An arginine on a short helix, flanked by a lysine and a leucine, marks this site on a minor capsid protein from Bacillota. The binder is an antibody Fv, with VH and VL each numbered sequentially. All structures and binding effects here are model predictions, and experiments might show otherwise.

Target: MIKPIPKRLLPHNCTYKEYLGNTGEGDEWGADTPLKFVKVEEKTQLKVTSNGREIVGNARLFYDLTNSSGLSDKPVQNSKIIFKDREYRVVDTDVLCGEEDNPHHYEVMLK

Starting design: VH: DVQLQESGPGLVKPSQSLSLTCSVTGYSYQHLIRYNWIRQFPGNKLEWMGYISNDGSIAYNPSLKNRVSITRDTSKNQFFLKLNSVTAEDTARYYCTREHYYILYWGQGTLVTVSA VL: DIVMTQSQKFMSTSVGDRVSITCKASQNVEGYVAWYQQKPGQSPKLLIYSASDRYTGVPDRFTGSGSGTDFTLTINNMKSEDLADYFCQQGYSVVLTFGAGTKLELK

In silico complex, binder last:
């Protein structure tokens, strides 16, 4: 049986701000939501795009459905994650399942 | 599969420093990985000494009173243990382990004897 | 530190026996318990993780059970190759801790 990710492997806290959409006058984000007992694995890359060279930070956030706290639902695409004074955007979220297709944890891809 | 091999001097004099290398080879998943140093004393007692993670974070057993340091060379995929001011009580078999989530995979271990 | 206590240091057994080795944690470890087999001159070999899950290649005569603070490794139909030291280990706290071991011996 796959157990939850233990809290000792989830040493980080961060802030989540849910993307609320764009009204044509700009994007809106919700209130600060603290996330506890997560793991943020950061990586910085240089990416070549059609607009020239960009320095992109990326990260992967591990949120255990049992041992982490703060989220009521799966993170919404384009939401913000603030970690160590860095601001990330949610690109996508993978739902990793344990036994019998029950959700076990989220892996949240950040840029 | 991942392979772990410890190496270093087998004999160290009291008051000197013990230095060991863990060489890691083979394919591995790269997230939520820790490399631990664990030693086994005569009489079989096992003691966790500390870890270094794949993102460079470190923790040490407080019982070692800041005598321990763990470092890495990511270009060679190697991890290092340094234990300062050794005594005969530090004589043990020293293991490196790869931890994925909470599951430990052990190296072969290397015996270190502290003797005048 | 979380203390892992294996109250039996030695156990005498015979081929074909059912053997149960116990391990008690000083606090709830939420089932983050591993069991290892160690033979002379060898490194510990993982048998059981998460209290009850067999590691790949481990014979099904090895079973792990327990929750909270009380954990058991059971060997059904004991074989001569099972004569070894057995250790429990908790992985709940940052400081990992191990039981003192139980040595299986032939009668």
């Amino acid at each position: 049986m796959i157990k939850p990710i233990p809290k000792r492997l989830l040493p980080h806290n961060c802030t989540y701000k849910e993307y609320l959409g764009n009204t044509g006058e700009g994007d809106e984000w919700g209130a600060d939501t603290p996330l506890k007992f997560v793991k943020v694995e950061e990586k910085t890359q240089l990416k070549v795009t059609s607009n020239g060279r960009e320095i992109v930070g990326n990260a992967r956030l591990f949120y255990d459905l049992t041992n982490s706290s703060g989220l009521s639902d799966k993170p919404v695409q384009n939401s913000k994650i603030i970690f160590k004074d860095r601001e990330y955007r949610v690109v996508d979220t993978d739902v990793l399942c344990g036994e019998e297709d029950n959700p076990h944890h989220y892996e949240v891809m950040l840029k | 599969d991942v392979q772990l091999q410890e190496s270093g001097p087998g004999l160290v004099k009291p008051s000197q420093s013990l230095s060991l290398t863990c060489s890691v080879t083979g394919y591995s998943y790269q997230h939520l990985i820790r490399y631990n140093w664990i030693r086994q004393f005569p009489g079989n007692k096992l003691e966790w000494m500390g870890y270094i993670s794949n993102d460079g974070s470190i923790a040490y057993n407080p019982s070692l009173k800041n005598r321990v340091s763990i470092t890495r060379d990511t270009s060679k995929n190697q991890f290092f243990l340094k234990l300062n001011s050794v005594t005969a009580e530090d004589t043990a078999r020293y293991y490196c382990t790869r931890e994925h989530y909470y599951i430990l995979y052990w190296g072969q271990g290397t015996l270190v004897t502290v003797s005048a | 530190d979380i203390v892992m206590t294996q109250s039996q240091k030695f156990m005498s057994t015979s081929v074909g026996d059912r053997v149960s080795i116990t391990c008690k944690a000083s606090q709830n470890v939420e089932g983050y318990v591993a069991w290892y087999q160690q033979k002379p001159g060898q490194s510990p070999k993982l048998l059981i993780y998460s209290a009850s899950d067999r590691y790949t290649g481990v014979p099904d005569r090895f079973t792990g059970s327990g929750s909270g603070t009380d954990f058991t490794l059971t060997i059904n139909n004991m074989k001569s190759e099972d004569l070894a030291d057995y250790f429990c280990q908790q992985g709940y706290s940052v400081v990992l801790t191990f039981g003192a071991g139980t040595k299986l011996e032939l009668k």

Each mutant is built on, and compared with, the best design so far, called the reference.

Problem: True or false: changing VL tyrosine 32 to isoleucine is predicted to weaken binding.

Solution: True, greatly. This CDR-L1 tyrosine lies against target Lys3 and Pro6 and hydrogen-bonds to the Pro4 backbone. Isoleucine lacks both ring and hydroxyl, which may be why the mutant cannot be placed reliably.

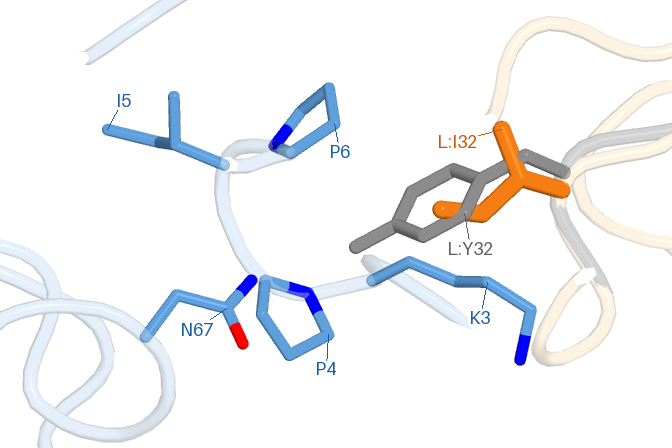
VL tyrosine 32 (gray) to isoleucine (orange), overlaid on the reference pose, with target Lys3, Pro4 and Pro6 (blue). Dashes in these pictures mark polar contacts in a single prediction; some don't hold up in repeat predictions, and the text doesn't count them.

Problem: With VH tyrosine 101 to alanine and VL leucine 96 to glutamine, would the modelled grip loosen?

Solution: Yes, sharply. Tyr101 in CDR-H3 contacts target Ile5 and hydrogen-bonds to His105, while VL Leu96 grazes target Arg8. No dependable binding mode emerges, and the blame cannot be divided.

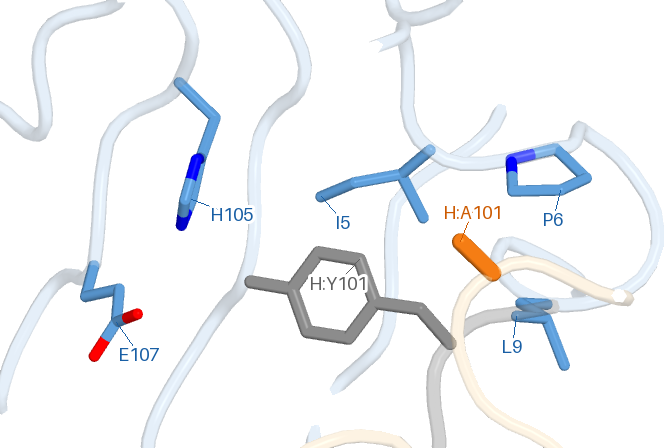
VH tyrosine 101 to alanine, with target Ile5 and His105.

Problem: Does VH tyrosine 29 to phenylalanine reduce predicted affinity?

Solution: Yes, it seems to fall. Tyr29 in CDR-H1 only brushes target Glu107, and phenylalanine makes no lasting contact. So small a change in contacts hardly explains the loss.

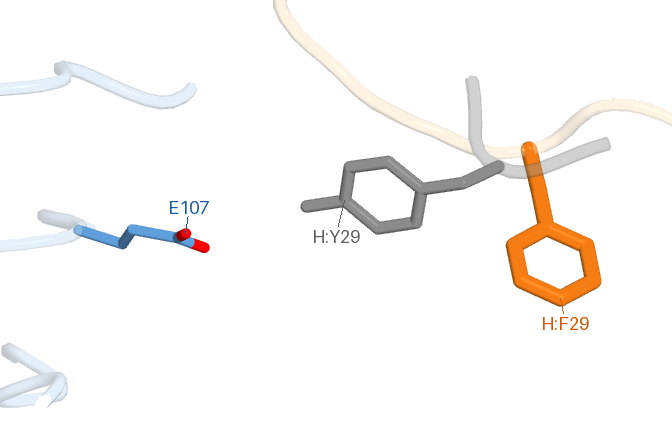
VH tyrosine 29 to phenylalanine, with target Glu107.

Problem: What is VH tyrosine 101 to asparagine expected to do to binding?

Solution: Diminish it severely, leaving the complex uncertain. Asparagine can hydrogen-bond, but is probably too small and polar to replace a ring resting on target Ile5.

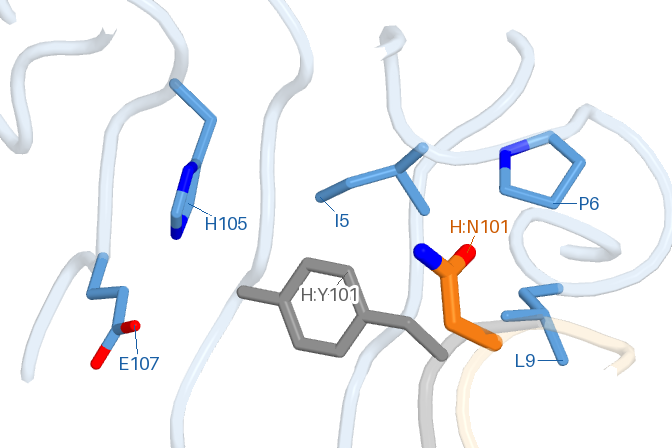
VH tyrosine 101 to asparagine, with target Ile5 and His105.

Problem: Indicate whether VH leucine 32 to alanine plus VH tyrosine 101 to histidine raises, lowers or preserves predicted binding.

Solution: Lowers it steeply, with no trustworthy placement. Leu32 in CDR-H1 nestles against target Lys39 and Phe62, its backbone hydrogen-bonding to Glu41. Both substitutions shrink nonpolar surface, so either could be responsible.

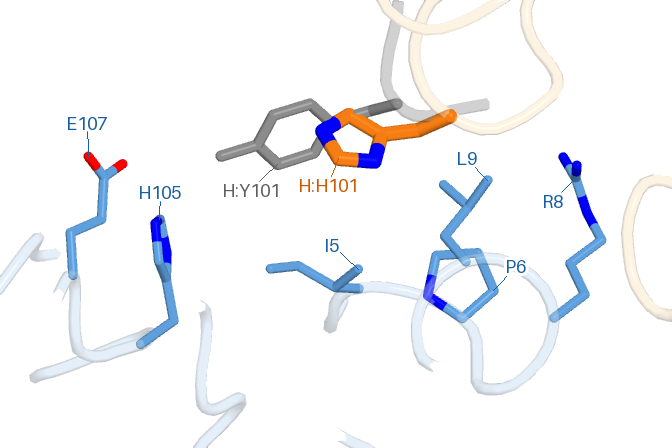
VH tyrosine 101 to histidine, overlaid on the reference pose, with target Ile5 and His105.

Problem: True or false: VH leucine 32 to methionine with VL serine 93 to aspartate gives weaker computed binding.

Solution: True, far weaker. Flexible methionine may fit target Phe62 less well than leucine, and aspartate adds charge where serine skims target Arg8. With the docking unresolved, neither effect can be singled out.

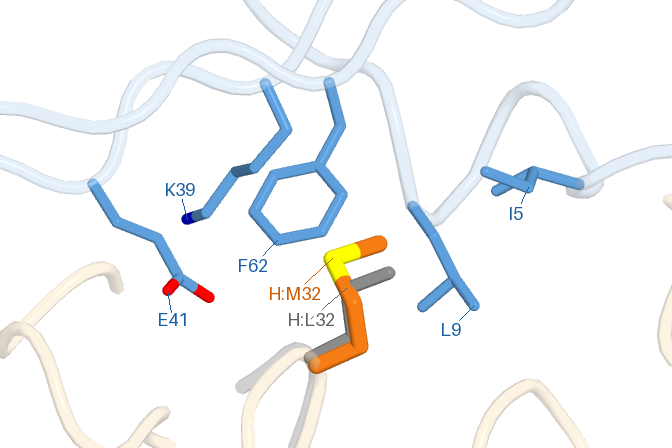
VH leucine 32 to methionine, with target Lys39, Glu41 and Phe62.

Problem: With VH tyrosine 29 to isoleucine and VH serine 57 to phenylalanine, would the predicted grip loosen?

Solution: Yes, considerably. The original residues only glance off target Glu107 and Lys39, respectively. A bulky ring in CDR-H2 might crowd the lysine, but the paired mutant yields no reliable structure to check.

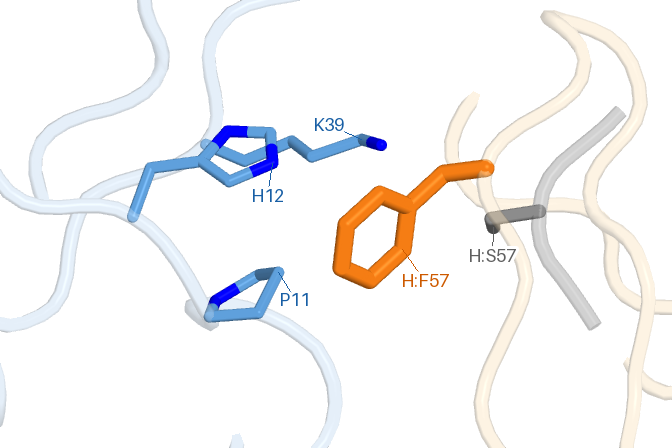
VH serine 57 to phenylalanine, with target His12 and Lys39.

Problem: Does VH leucine 32 to valine reduce modelled affinity?

Solution: Yes, drastically, and the binding mode becomes unclear. Valine is also hydrophobic, but shorter and branched nearer the backbone. The patch at target Lys39 and Phe62 apparently needs leucine's reach and shape.

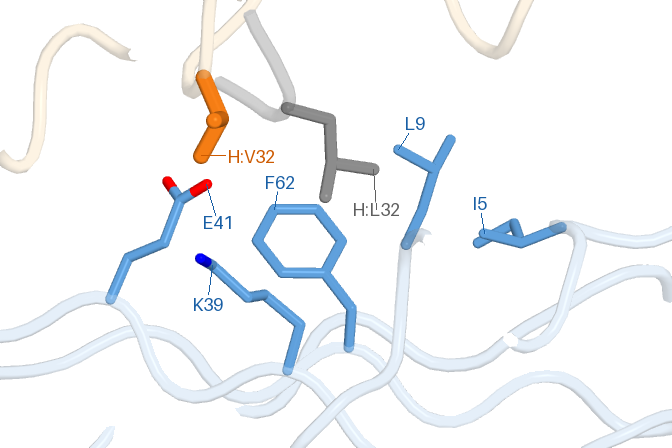
VH leucine 32 to valine, overlaid on the reference pose, with target Lys39 and Phe62.

Problem: What is VH tyrosine 102 to glutamate expected to do to binding?

Solution: Enhance it, so this mutant becomes the reference. Glutamate keeps this CDR-H3 position's contact with target Pro6 but gives up the packing and backbone hydrogen bond at Lys3. VL Tyr32 lets go of target Lys3 and Pro4, and VL Ser50 of Lys3. Meanwhile VH Asn54 and Asp55 engage target Glu41, and VH Tyr101 reaches Pro4. An acid may suit this basic stretch, though Glu102 forms no salt bridge.

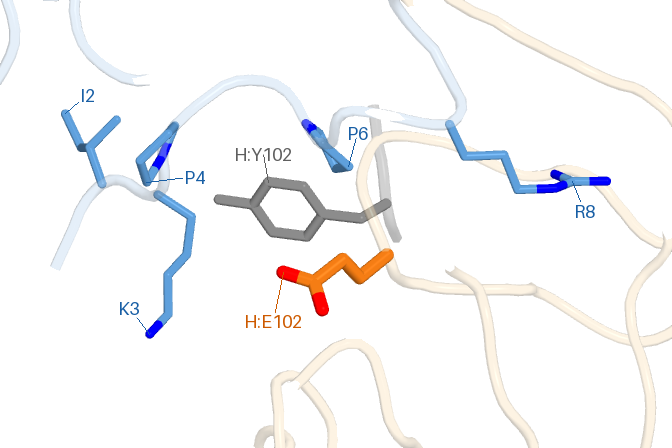
VH tyrosine 102 to glutamate, with target Lys3, Pro6 and Arg8.

Problem: Indicate whether VH tyrosine 29 to histidine raises, lowers or preserves computed binding.

Solution: Roughly preserves it, and the reference stays. The faint touch on target Glu107 disappears, as does a hydrogen bond from VL Tyr32 to target Asn67. Phenylalanine also lost Glu107, so that contact cannot explain their different outcomes.

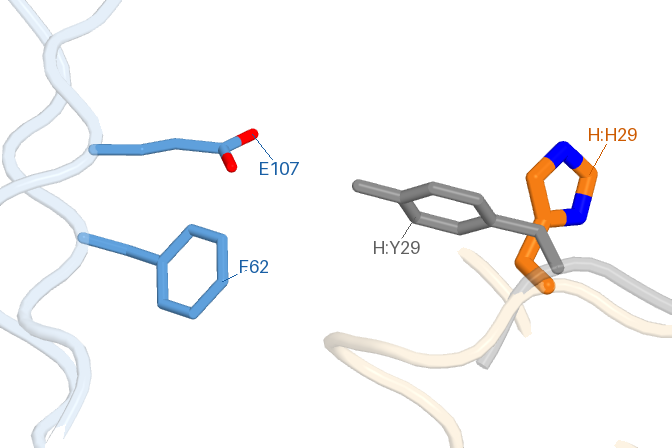
VH tyrosine 29 to histidine, with target Phe62 and Glu107.

Problem: True or false: VH serine 57 to aspartate with VL glycine 91 to serine is predicted to weaken binding.

Solution: False; predicted binding tightens, and both substitutions are kept. Asp57 turns a marginal contact with target Lys39 into a salt bridge and hydrogen-bonds to His12. Ser91, like the glycine, scarcely meets target Arg8. VL Tyr49 leaves target Lys3, and VH Asp55 now sits near the like-charged target Glu41. The new salt bridge is a plausible cause, but neither substitution is tested alone.

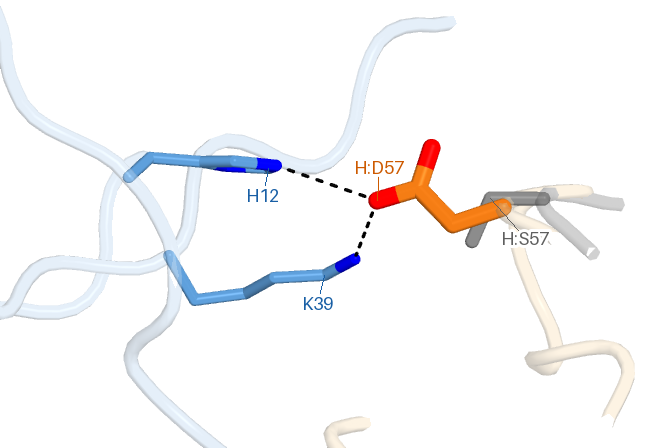
VH serine 57 to aspartate, with target His12 and Lys39.

Problem: With VH glutamate 102 back to tyrosine, would the modelled grip loosen?

Solution: Yes, so glutamate stays. Tyrosine regains its hold on target Lys3, but VH Tyr101 loses target Pro6, and VL Glu30 and Tyr32 lose their salt bridge and hydrogen bond, respectively, to target Lys7. The ring seems to gain locally at its neighbours' expense.

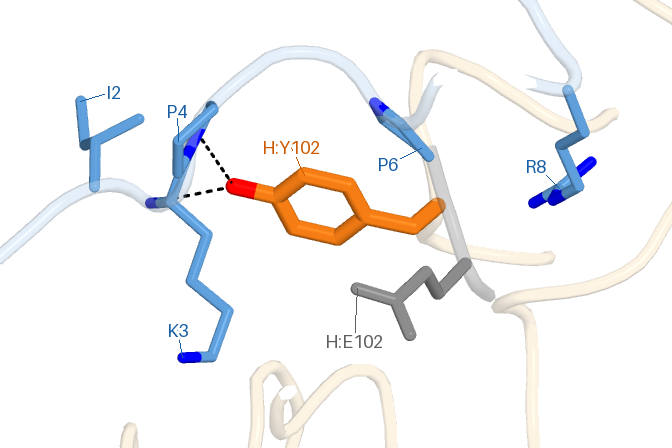
VH glutamate 102 to tyrosine, with target Lys3, Pro4 and Pro6.

Problem: Does VL tyrosine 92 to alanine with VL valine 94 to isoleucine reduce predicted affinity?

Solution: No, it seems steady, and neither is kept. In CDR-L3, alanine drops the tyrosine's slight contact with target Arg8, while isoleucine retains valine's backbone hydrogen bond to it.

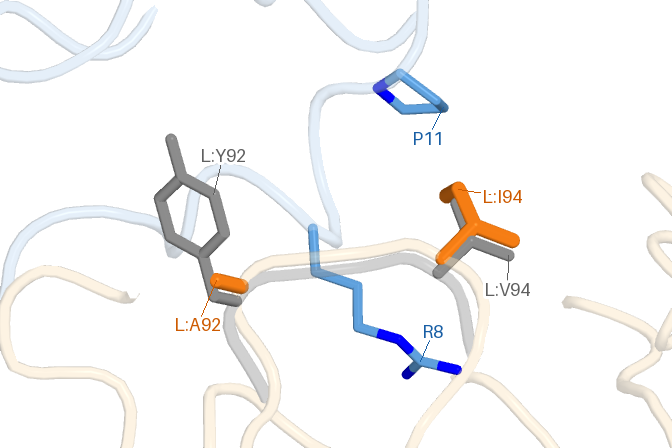
VL tyrosine 92 to alanine and valine 94 to isoleucine, with target Arg8 and Pro11.

Problem: What is VL valine 94 to aspartate expected to do to binding?

Solution: Probably very little, so valine stays. Aspartate keeps the hydrogen bond to target Arg8 without adding a salt bridge. That bond uses the binder's backbone, which may explain the tolerance here.

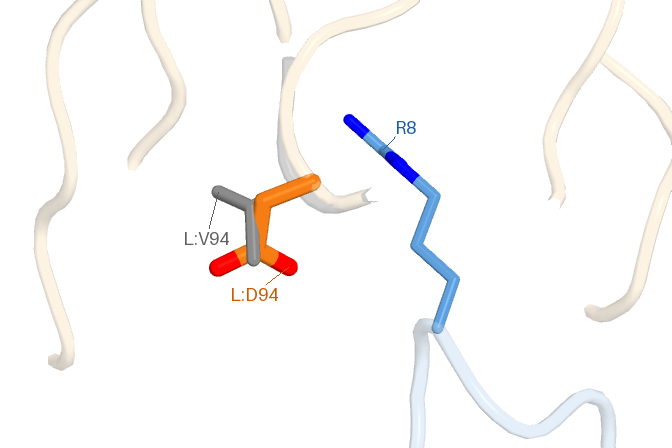
VL valine 94 to aspartate, with target Arg8.

Problem: Indicate whether VL serine 93 to arginine raises, lowers or preserves predicted binding.

Solution: Lowers it. The backbone hydrogen bond this position now makes to target Arg8 survives, so the contacts offer no explanation. Added positive charge facing a basic helix is one possibility.

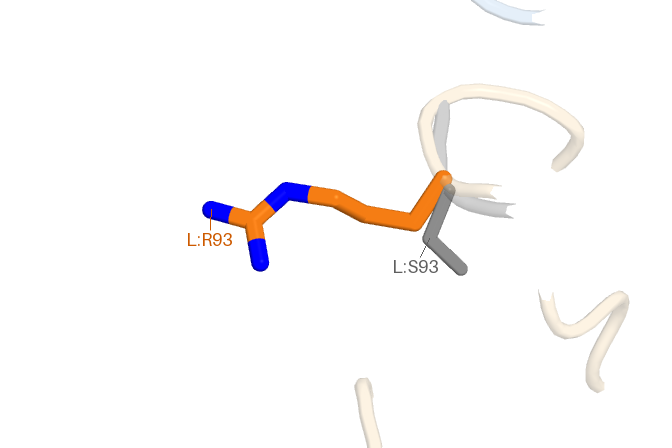
VL serine 93 to arginine, with no target residue close enough to draw.

Problem: True or false: VH arginine 34 to leucine gives weaker computed binding.

Solution: False; computed binding strengthens, making this the reference. Arg34 in CDR-H1 hydrogen-bonds to the backbone of target Arg8 but brings two positive charges together. Leucine forfeits that bond and still rests on target Arg8 and Leu9, now joined by VH Tyr51 and Tyr101, respectively. Less repulsion and better packing probably outweigh the loss.

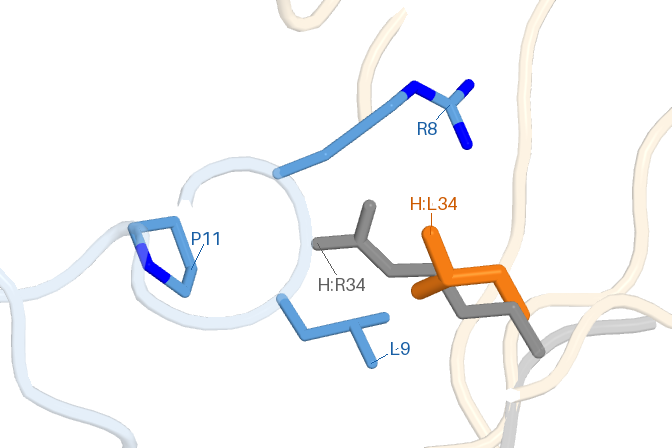
VH arginine 34 to leucine, with target Arg8 and Leu9.

Problem: With VL tyrosine 49 to tryptophan, would the predicted grip loosen?

Solution: No, it stays about the same, and tyrosine remains. Either ring at this framework position lies against target Lys3, while the mutant's VH Tyr101 slips off target Leu9. The larger ring brings no evident benefit.

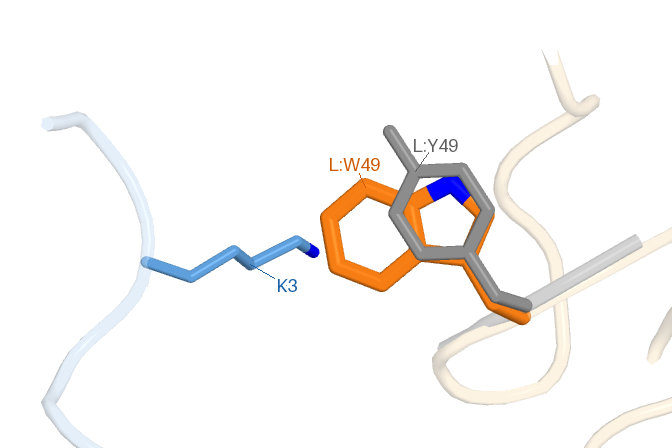
VL tyrosine 49 to tryptophan, with target Lys3.

The best design overall carries VH arginine 34 to leucine, serine 57 to aspartate and tyrosine 102 to glutamate, plus VL glycine 91 to serine. It is predicted to bind far better than the start, with a confidently modelled interface.

Final design: VH: DVQLQESGPGLVKPSQSLSLTCSVTGYSYQHLILYNWIRQFPGNKLEWMGYISNDGDIAYNPSLKNRVSITRDTSKNQFFLKLNSVTAEDTARYYCTREHYEILYWGQGTLVTVSA VL: DIVMTQSQKFMSTSVGDRVSITCKASQNVEGYVAWYQQKPGQSPKLLIYSASDRYTGVPDRFTGSGSGTDFTLTINNMKSEDLADYFCQQSYSVVLTFGAGTKLELK

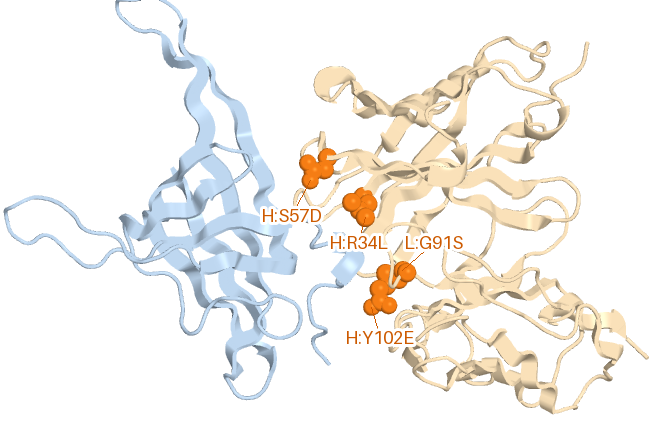
The final complex, with the target pale blue, the binder pale orange and the substituted side chains as orange spheres.

The predictions favor surrounding target Arg8 with an acid at VH Glu99, nonpolar packing from VH Leu34 and Tyr51, and backbone hydrogen bonds from VL positions 93 and 94. They favor tyrosines at VH 101 and VL 32 along target Ile5 and Pro6, and leucine at VH 32 against target Phe62, beside VH His31, which hydrogen-bonds to target Glu41.

The target's lysines pair with acids: Lys39 with VH Asp55 and Asp57, Lys84 with VH Asp57, Lys7 with VL Glu30, and Lys3 with VL Asp53. At VH 102, glutamate is preferred to tyrosine, although extra acid at VL 94 adds nothing. The predictions advise against arginine at VH 34 or VL 93, phenylalanine at VH 29, and smaller side chains at VH 32, VH 101 or VL 32.